The target is an HTH arsR-type domain-containing protein from Actinomycetota.

Target sequence: MVVREVLDADAADRVFGALADPTRRDIVSRVLDRPASVTALAERYAMSFAAVQRHVAVLERAGLVTKEAHGRERLVRGDVARLRAASQVLDRYEQVWRHRVRRMDEMLTEPQPPPATAPPGPAPRRRSPSHPRPQSQPHQEDTP

Starting binder sequence: MIEYIKLLYDIYKFLKELDKIRDNDKRDAKRGDTRRQDRYYRRLLRRIDRTSRAYKRRLRILFAQS

Predicted complex (target, then binder):
Amino acid sequence: MVVREVLDADAADRVFGALADPTRRDIVSRVLDRPASVTALAERYAMSFAAVQRHVAVLERAGLVTKEAHGRERLVRGDVARLRAASQVLDRYEQVWRHRVRRMDEMLTEPQPPPATAPPGPAPRRRSPSHPRPQSQPHQEDTP
Amino acid sequence: MIEYIKLLYDIYKFLKELDKIRDNDKRDAKRGDTRRQDRYYRRLLRRIDRTSRAYKRRLRILFAQS
């Protein structure tokens, strides 16, 4: 069920674009552990209030944090579910690349067939190398 | 947590770099130059295997404890 919430490409770009900055990565890690006001973050990172607000806005637009009113302050809280969704996007990207590279590797390592079987085989005609069988471990279909 | 977030971003950067290579590869494949592409993809496969094992091991540890 959790896997059904898939980030589209624009959402994934926003998440990872927001995480490109090391200060924003630190902010997310901190506010996942304990919510913090913008004022407290400004003091922690020796930044102006406006600079922290800009970082938080980028994180909020990416869904990585939310702001909650708490008296006169607004607390920034991290969203671990958004990070989990991002890691699921990476799993899908990785699987696409593993399949692409495996198909090319199979084309190059298959013995050249006799003339009667001229075309290089597609990926399903794999003759397993002596070691790992990467095509037999699709992590997306069977969760370990 | 900060280590997990950095690892996640590093993997994303790596995969986006591979996407650029794939786009260039589609253009080169139309011209039939496959041997240089094959050596490059073999190197990428080894890097993907190393990165994927480290990433998945870290995820299992972190989420099993959370």
């Amino acid at each position: 069920m959790v896997v059904r919430e898939v980030l589209d490409a624009d959402a994934a770009d926003r998440v990872f674009g927001a995480l490109a900055d090391p200060t924003r990565r630190d902010i997310v890690s901190r506010v996942l552990d304990r919510p913090a006001s913008v004022t407290a973050l400004a003091e922690r990172y020796a930044m102006s209030f406006a600079a922290v607000q800009r970082h938080v806005a980028v994180l909020e637009r990416a869904g990585l944090v939310t702001k909650e009113a708490h008296g006169r302050e607004r607390l920034v809280r991290g969203d671990v579910a958004r990070l989990r969704a991002a890691s699921q996007v990476l799993d899908r990207y990785e699987q696409v690349w593993r399949h692409r590279v495996r198909r090319m590797d199979e084309m190059l390592t298959e013995p050249q067939p006799p003339p009667a079987t001229a075309p290089p085989g597609p990926a399903p005609r794999r003759r397993s190398p002596s070691h790992p069988r990467p095509q037999s471990q699709p992590h997306q279909e069977d969760t370990p | 947590m900060i280590e997990y977030i950095k690892l996640l971003y590093d993997i994303y950067k790596f995969l986006k770099e591979l996407d650029k290579i794939r786009d260039n590869d589609k253009r080169d494949a139309k011209r039939g130059d496959t041997r240089r592409q094959d050596r490059y993809y073999r190197r990428l496969l080894r890097r993907i295997d190393r990165t994927s094992r480290a990433y998945k091991r870290r995820l299992r540890i972190l989420f099993a404890q959370s």

All structures and binding effects described here are computed predictions, not measurements.

Is K16R, in the binder's first helix, harmful or helpful?

Result: Neither, apparently, as predicted binding stays about the same. The lysine only grazes target D13, and the arginine, though also positive, finds no steady partner. Binder F63 gains a contact with target V80, to no evident benefit. The starting sequence remains the best design so far.

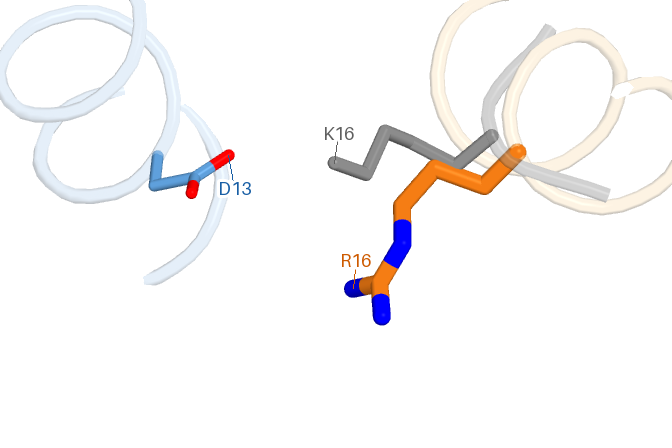
Binder edit K16R near target D13, with the old side chain in gray, the new one in orange and the target in blue. These views use one predicted model apiece and draw its polar contacts as dashes; only those that persist from model to model count as bonds in the text.

Is the candidate with I5Q, Y12I and F63W predicted to be a stronger binder?

Result: No, a weaker one, and it is set aside. In the first helix, binder I5 nestles among target L19, R25, V28, S29 and L83, while binder Y12 hydrogen-bonds to target D13 and touches F16 and L90. In the second helix, F63 meets target R84. The candidate cannot be placed reliably, so its new contacts are unknown. Burying a polar glutamine or losing the tyrosine's hydroxyl could each be costly.

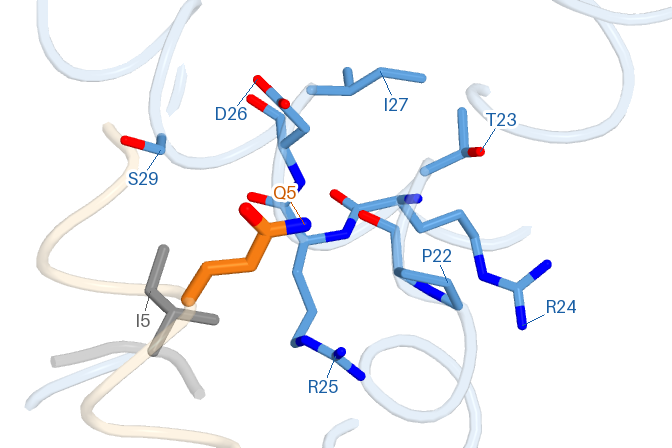
I5Q near target R25, D26 and S29, with the candidate laid onto the earlier design's pose.

Are Y4H and D25F, both in the first helix, likely to make the binder stickier toward the target?

Result: Yes, it is predicted to be stickier. Binder D25 has no lasting contact, whereas phenylalanine reaches target M104, M107 and L108, a greasy patch suited to an aromatic ring. Histidine at position 4 gives up the tyrosine's contact with target L83. That points to F25 as the likelier source of the gain, though the edits are not separated and binder D19 also gains a salt bridge to target R100. Both edits carry forward.

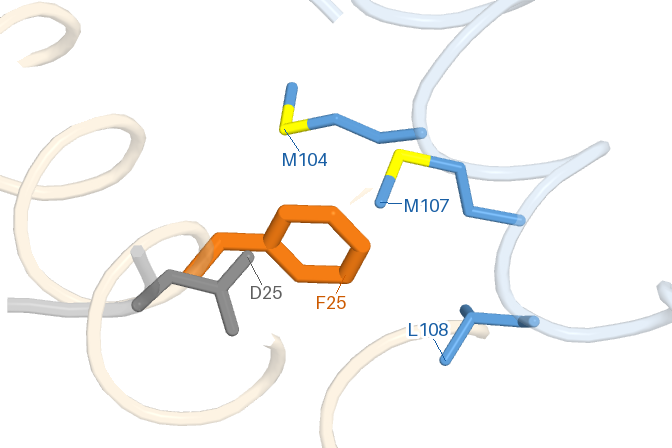
D25F beside target M104, M107 and L108, with the old binder laid onto the new pose.

Is the combination of Y9T, Y41V and L45W harmful or helpful?

Result: Harmful, according to the prediction, so it is dropped. Binder Y9, in the first helix, covers target L19 and A20, but the shorter threonine reaches only L19. In the second helix, V41 keeps the tyrosine's contact with target L108 and adds D105. Binder W45 stays on target V101 but trades M104 and D105 for R102. Binder L8 also leaves target L83. Poorer hydrophobic fit is a plausible cause.

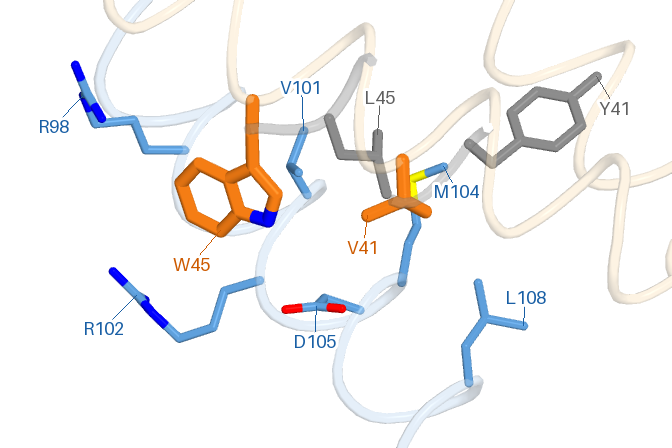
L45W and Y41V with target V101, R102, M104, D105 and L108.

Is the candidate with L15Y, D38R and D49R expected to bind more strongly?

Result: No, it is expected to bind about as well, and it is not kept. In the first helix, Y15 retains the leucine's contacts with target Y93 and W97 and adds E94. In the second, position 38 goes from brushing target L108 to resting on T109, and position 49 swaps a negative charge for a positive one beside target R98. That repulsion, and binder R22's lost contacts with target W97 and R100, may offset the gains.

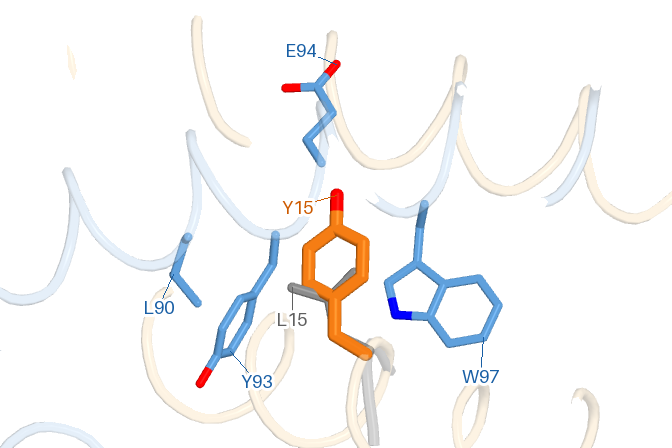
L15Y among target L90, Y93, E94 and W97.

Are D19W and L59S likely to make the binder stickier?

Result: No, it is predicted to be far less sticky, and neither edit stays. Binder D19, in the first helix, forms a salt bridge with target R100; tryptophan gives that up to lean on target W97. In the second helix, serine loses L59's faint contact with target S87. The binder also shifts its seat. Replacing a charge pair with a bulky ring may be the problem, but the serine cannot be cleared of blame.

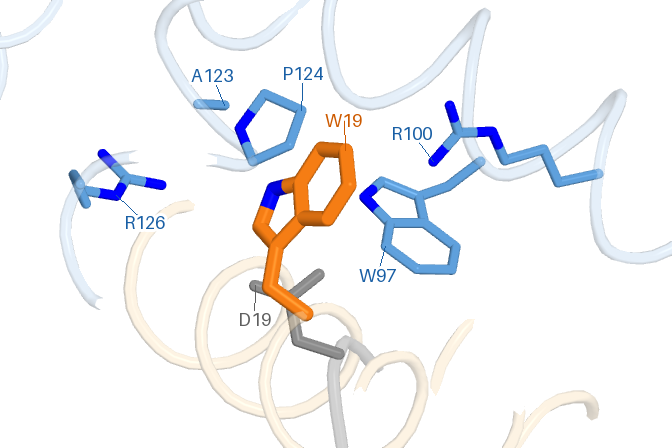
D19W next to target W97 and R100.

Are L15M and R35Q together harmful or helpful?

Result: Harmful to predicted binding, so both are discarded. Methionine at binder position 15 keeps target Y93 and picks up L90 and E94, but lets go of W97. In the second helix, R35 lies against target Q112 and hydrogen-bonds to it, while glutamine makes no stable contact. The pose moves as well, and either loss could matter.

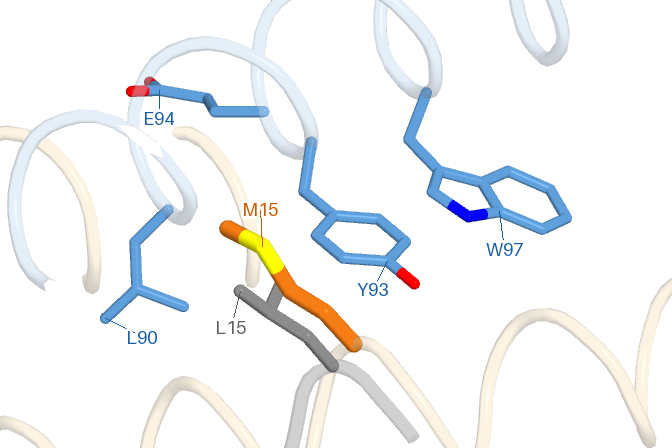
L15M with target L90, Y93, E94 and W97.

Is the candidate with I11F, R22Y and F25I, all in the first helix, a stronger binder in the model?

Result: No, it is modelled to bind about as well, and the best design so far stands. Binder F11 keeps the isoleucine's contact with target L90 and adds E94. Binder Y22 removes a positive charge from beside target R100 and exchanges W97 for M104. The smaller I25 holds target M104 but loses M107 and L108. Gains and losses may simply cancel.

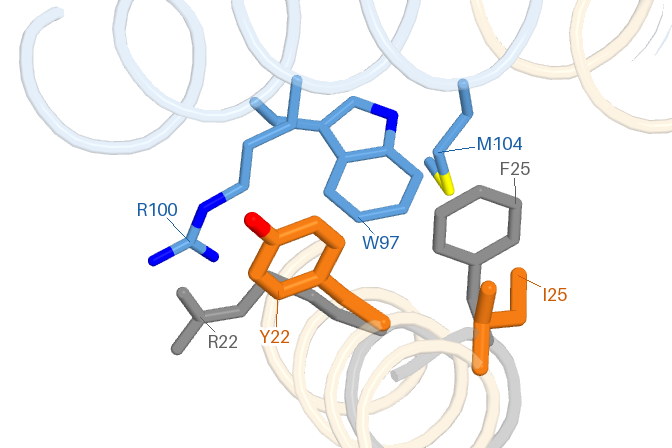
R22Y and F25I near target W97, R100 and M104, with the old binder laid onto the new pose.

Are L18F, R22D and F63M likely to make the binder cling more tightly?

Result: No, a looser hold is predicted, and the edits are left behind. In the first helix, position 18 touches target W97 as either leucine or phenylalanine. Binder D22 turns the repulsion with target R100 into a salt bridge but loses W97. Binder M63 settles against target V80 and R84, where phenylalanine only skims R84 and S87. Much of this looks favorable, so the contacts do not readily explain the decline.

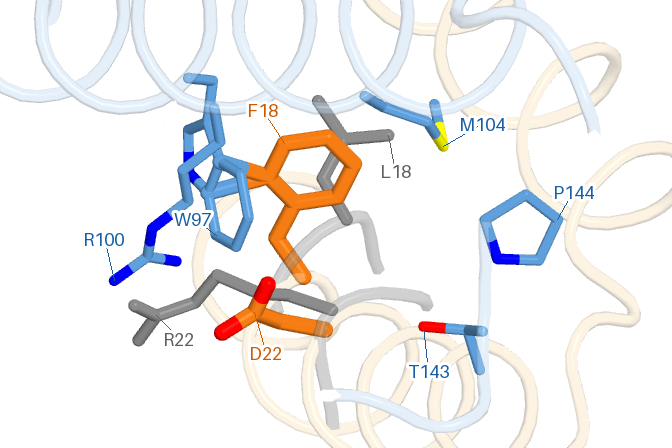
R22D and L18F beside target W97, R100 and M104.

Is the set Y9K, I48T and F63A harmful or helpful?

Result: Very harmful, by the prediction, and it goes no further. Beforehand, binder Y9 lies over target L19 and A20, while in the second helix I48 just reaches target V101 and F63 skims R84 and S87. Afterward, no dependable bound arrangement emerges. Position 9 has the most contact to lose, and a charged lysine probably suits that nonpolar surface poorly, although each edit removes hydrophobic bulk.

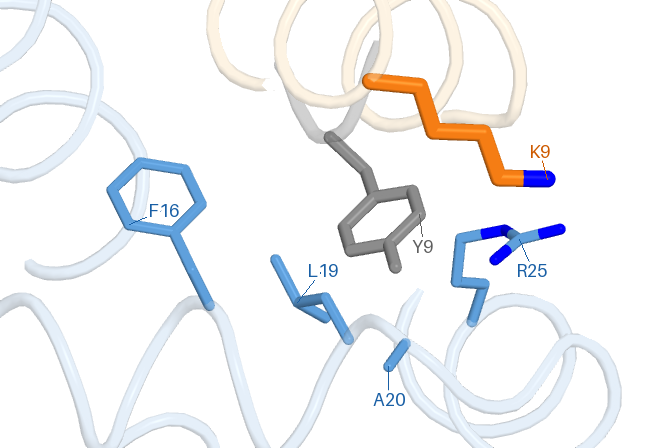
Y9K near target F16, L19, A20 and R25, with the candidate laid onto the earlier design's pose.

Is the candidate with H4Y, D33F and D38R predicted to be a stronger binder?

Result: Yes, far stronger. Unlike histidine, tyrosine at binder position 4 rests on target L83 and hydrogen-bonds to S87. In the binder's loop, the unengaged D33 becomes a phenylalanine that lies against target L108, with a backbone hydrogen bond to Q112. Binder R38 hydrogen-bonds to the backbone of target L108, a residue the aspartate only brushes, and touches Q112.

The pose adjusts, and the binder seems to be fastened better at both ends of the interface, though no single edit can claim the gain. All three join the best design so far.

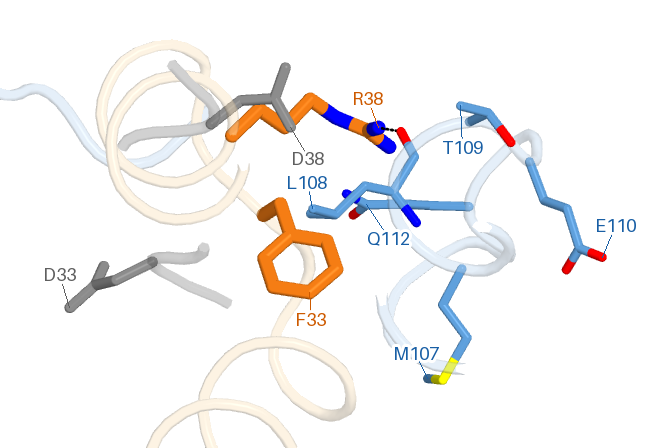
D38R and D33F around target M107, L108, T109 and Q112.

Are L8Y and I48W likely to make the binder stickier?

Result: No, it is computed to be much less sticky, so neither is retained. Binder L8, in the first helix, fits against target L83, S87 and L90. Tyrosine loses L83, and nearby binder Y4 loses both its L83 contact and its hydrogen bond to target S87. Binder W48 spreads over target W97, R98 and V101, where isoleucine hardly reaches V101. One or both larger rings may crowd the interface.

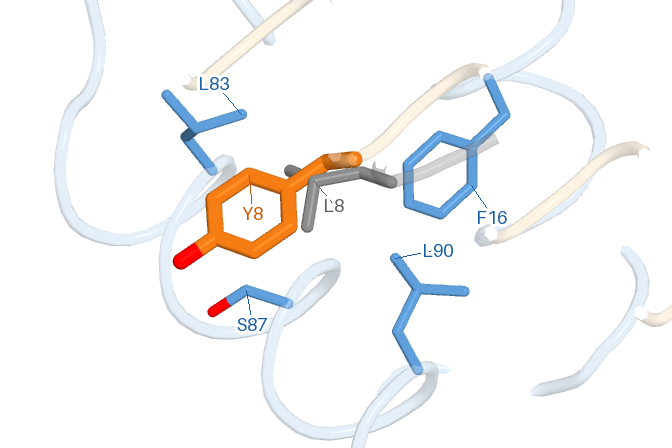
L8Y among target F16, L83, S87 and L90.

Are Y4F, L45F and I48M harmful or helpful?

Result: Harmful in the model, and they are not carried forward. Without its hydroxyl, the ring at binder position 4 cannot hydrogen-bond to target S87, and it also leaves L83. Binder F45 adds target L108 to the leucine's V101, M104 and D105, while position 48 goes from the edge of target V101 to W97. The loss at position 4 may outweigh these additions, or the new second-helix side chains may fit less comfortably.

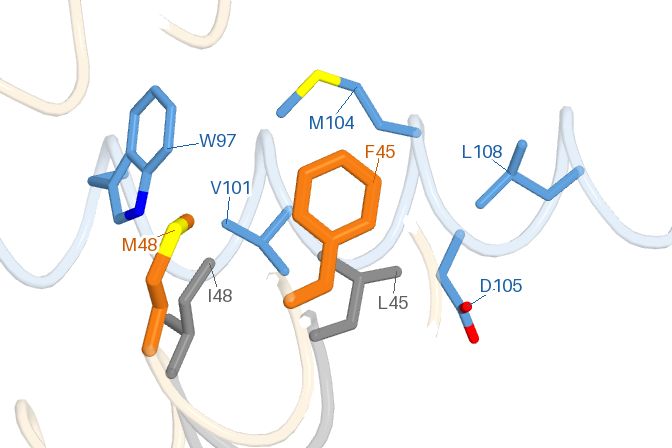
L45F and I48M facing target W97, V101, M104, D105 and L108.

Is the candidate with R22Y, F33Y and R36E expected to be a stronger binder?

Result: No, a weaker one, so the best design so far is unchanged. Binder Y22 keeps target W97 and R100, adds M104 and removes the charge repulsion. Binder Y33 makes the same contacts with target L108 and Q112 as phenylalanine. Position 36, in the second helix, has no steady partner with either charge. These contacts offer no clear reason for the drop.

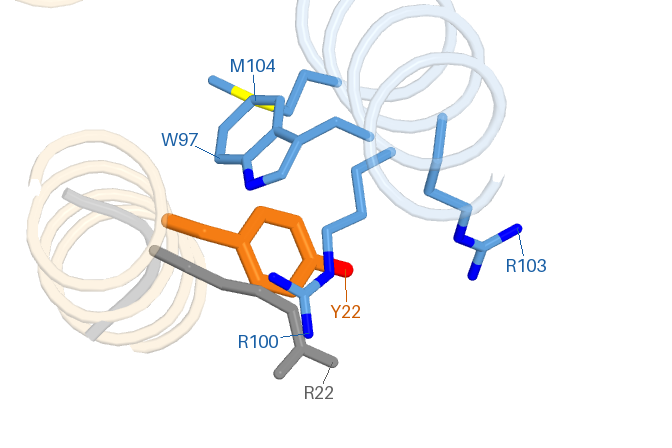
R22Y with target W97, R100, R103 and M104.

Are K6W, Y12I and L15M, all in the first helix, likely to improve the binder's grip?

Result: No, the predicted grip is far weaker, and the candidate is rejected. Binder W6 keeps the lysine's contact with target R25 and adds P22, but binder M1 loses target S29, and binder I2 loses target R25 and D26. Isoleucine at position 12 still touches target F16 and L90 but cannot hydrogen-bond to D13. Binder M15 again gives up target W97 while gaining L90. The damage may be spread over several sites.

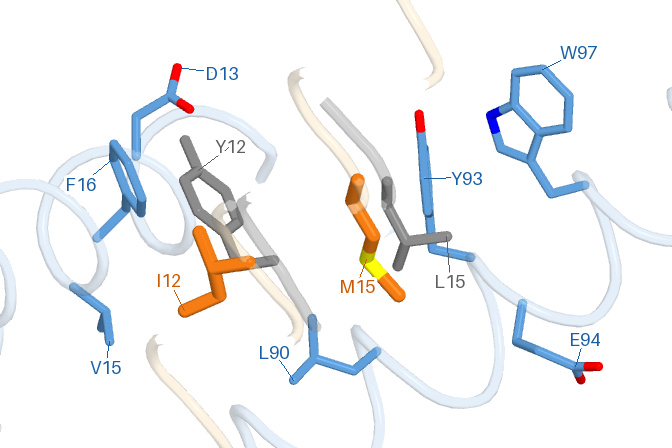
L15M and Y12I near target D13, F16, L90, Y93 and W97.

Is L15Y on its own harmful or helpful?

Result: Helpful, the prediction says, and it enters the best design so far. Binder Y15 keeps target Y93 and W97 and adds E94. Its ring plausibly suits those aromatic neighbors, and unlike methionine it reaches E94 without abandoning W97. The gain survives a change of pose in which binder Y4 loses its hydrogen bond to target S87 and binder Y12 leaves target L90. The same edit shows no net benefit alongside D38R and D49R in an earlier design, so context seems to matter.

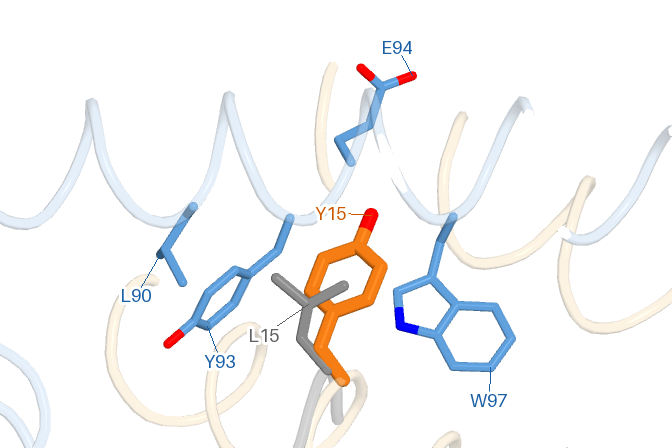
L15Y against target L90, Y93, E94 and W97.

Is the D49R candidate predicted to be a stronger binder?

Result: No, it is predicted to bind about as well, and it is not adopted. Binder D49, in the second helix, now has no consistent contact. The longer arginine reaches target V101 as the pose shifts, but that extra touch appears to be worth little alone.

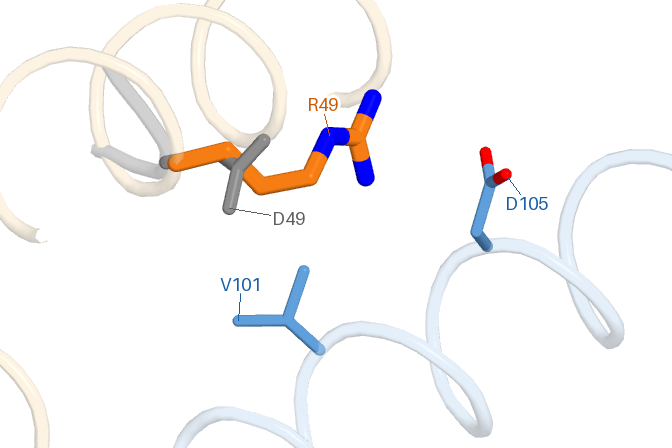
D49R near target V101 and D105.

Are I11M and D49R together likely to make the binder stickier?

Result: No, its predicted hold is about unchanged, and neither edit is taken up here. Methionine at binder position 11 sits on target L90 just as isoleucine does, and R49 again meets target V101. With phenylalanine also reaching target L90 in an earlier candidate, position 11 seems to accept several hydrophobic shapes.

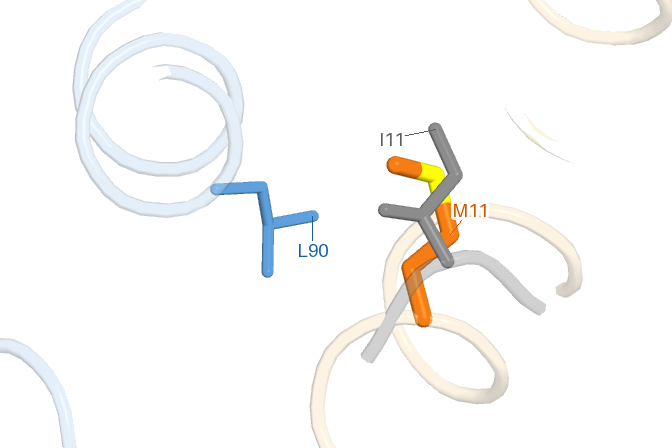
I11M beside target L90.

Are D49R, K56M and F63E, all in the second helix, harmful or helpful?

Result: Helpful for predicted binding, and all three are kept. Binder K56 places a positive charge near target R98; neutral methionine removes it and lies along target D91 and E94. Binder F63 has no steady partner by now, whereas glutamate hydrogen-bonds to target S87. The pose shifts, and R49 once more touches target V101. Since D49R alone changes little, the gain probably involves M56, E63 or both.

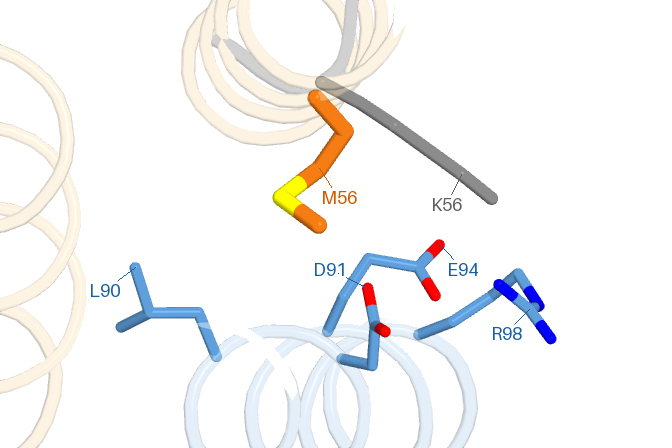
K56M with target L90, D91, E94 and R98.

This last candidate is the best design overall and is predicted to bind far better than the start. It differs from the start by L15Y, D25F, D33F, D38R, D49R, K56M and F63E.

Final binder sequence: MIEYIKLLYDIYKFYKELDKIRDNFKRDAKRGFTRRQRRYYRRLLRRIRRTSRAYMRRLRILEAQS

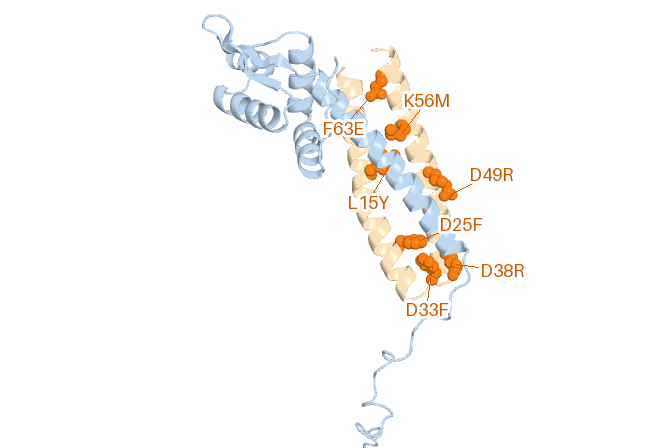
The whole final complex, with the target in pale blue, the binder in pale orange and the side chains that differ from the start as orange spheres.

Against this target, the predictions favor a long, mostly hydrophobic face on the binder's first helix. Compact aliphatic side chains suit its beginning: I2 by target R25, D26 and S29, I5 among target L19, V28 and L83, and L8 and I11 on target L90. Tyrosines are favored at position 4 by target L83, at 9 over target L19 and A20, at 12 for a hydrogen bond to target D13, and at 15 against target Y93, E94 and W97. Only for Y15 is the benefit shown by a lone edit.

At the other end, the predictions favor phenylalanines at binder positions 25 and 33 around the target's M104, M107 and L108 patch, with arginine at 38 bonding to the L108 backbone. Along the second helix they favor leucine at 45 on target V101 and M104 and, as a group, arginine at 49, neutral methionine at 56 and a hydrogen-bonding glutamate at 63.

The changes to avoid are inferred from candidates with several edits, so each is a suspect only. They include polar side chains at binder positions 5 and 9, isoleucine at 12, methionine at 15, and bulky rings at 6, 8, 19, 45 or 48. Removing the like charge at binder position 22 brings no predicted gain in any combination tried, and added contacts alone are a poor guide to which design the predictions will favor.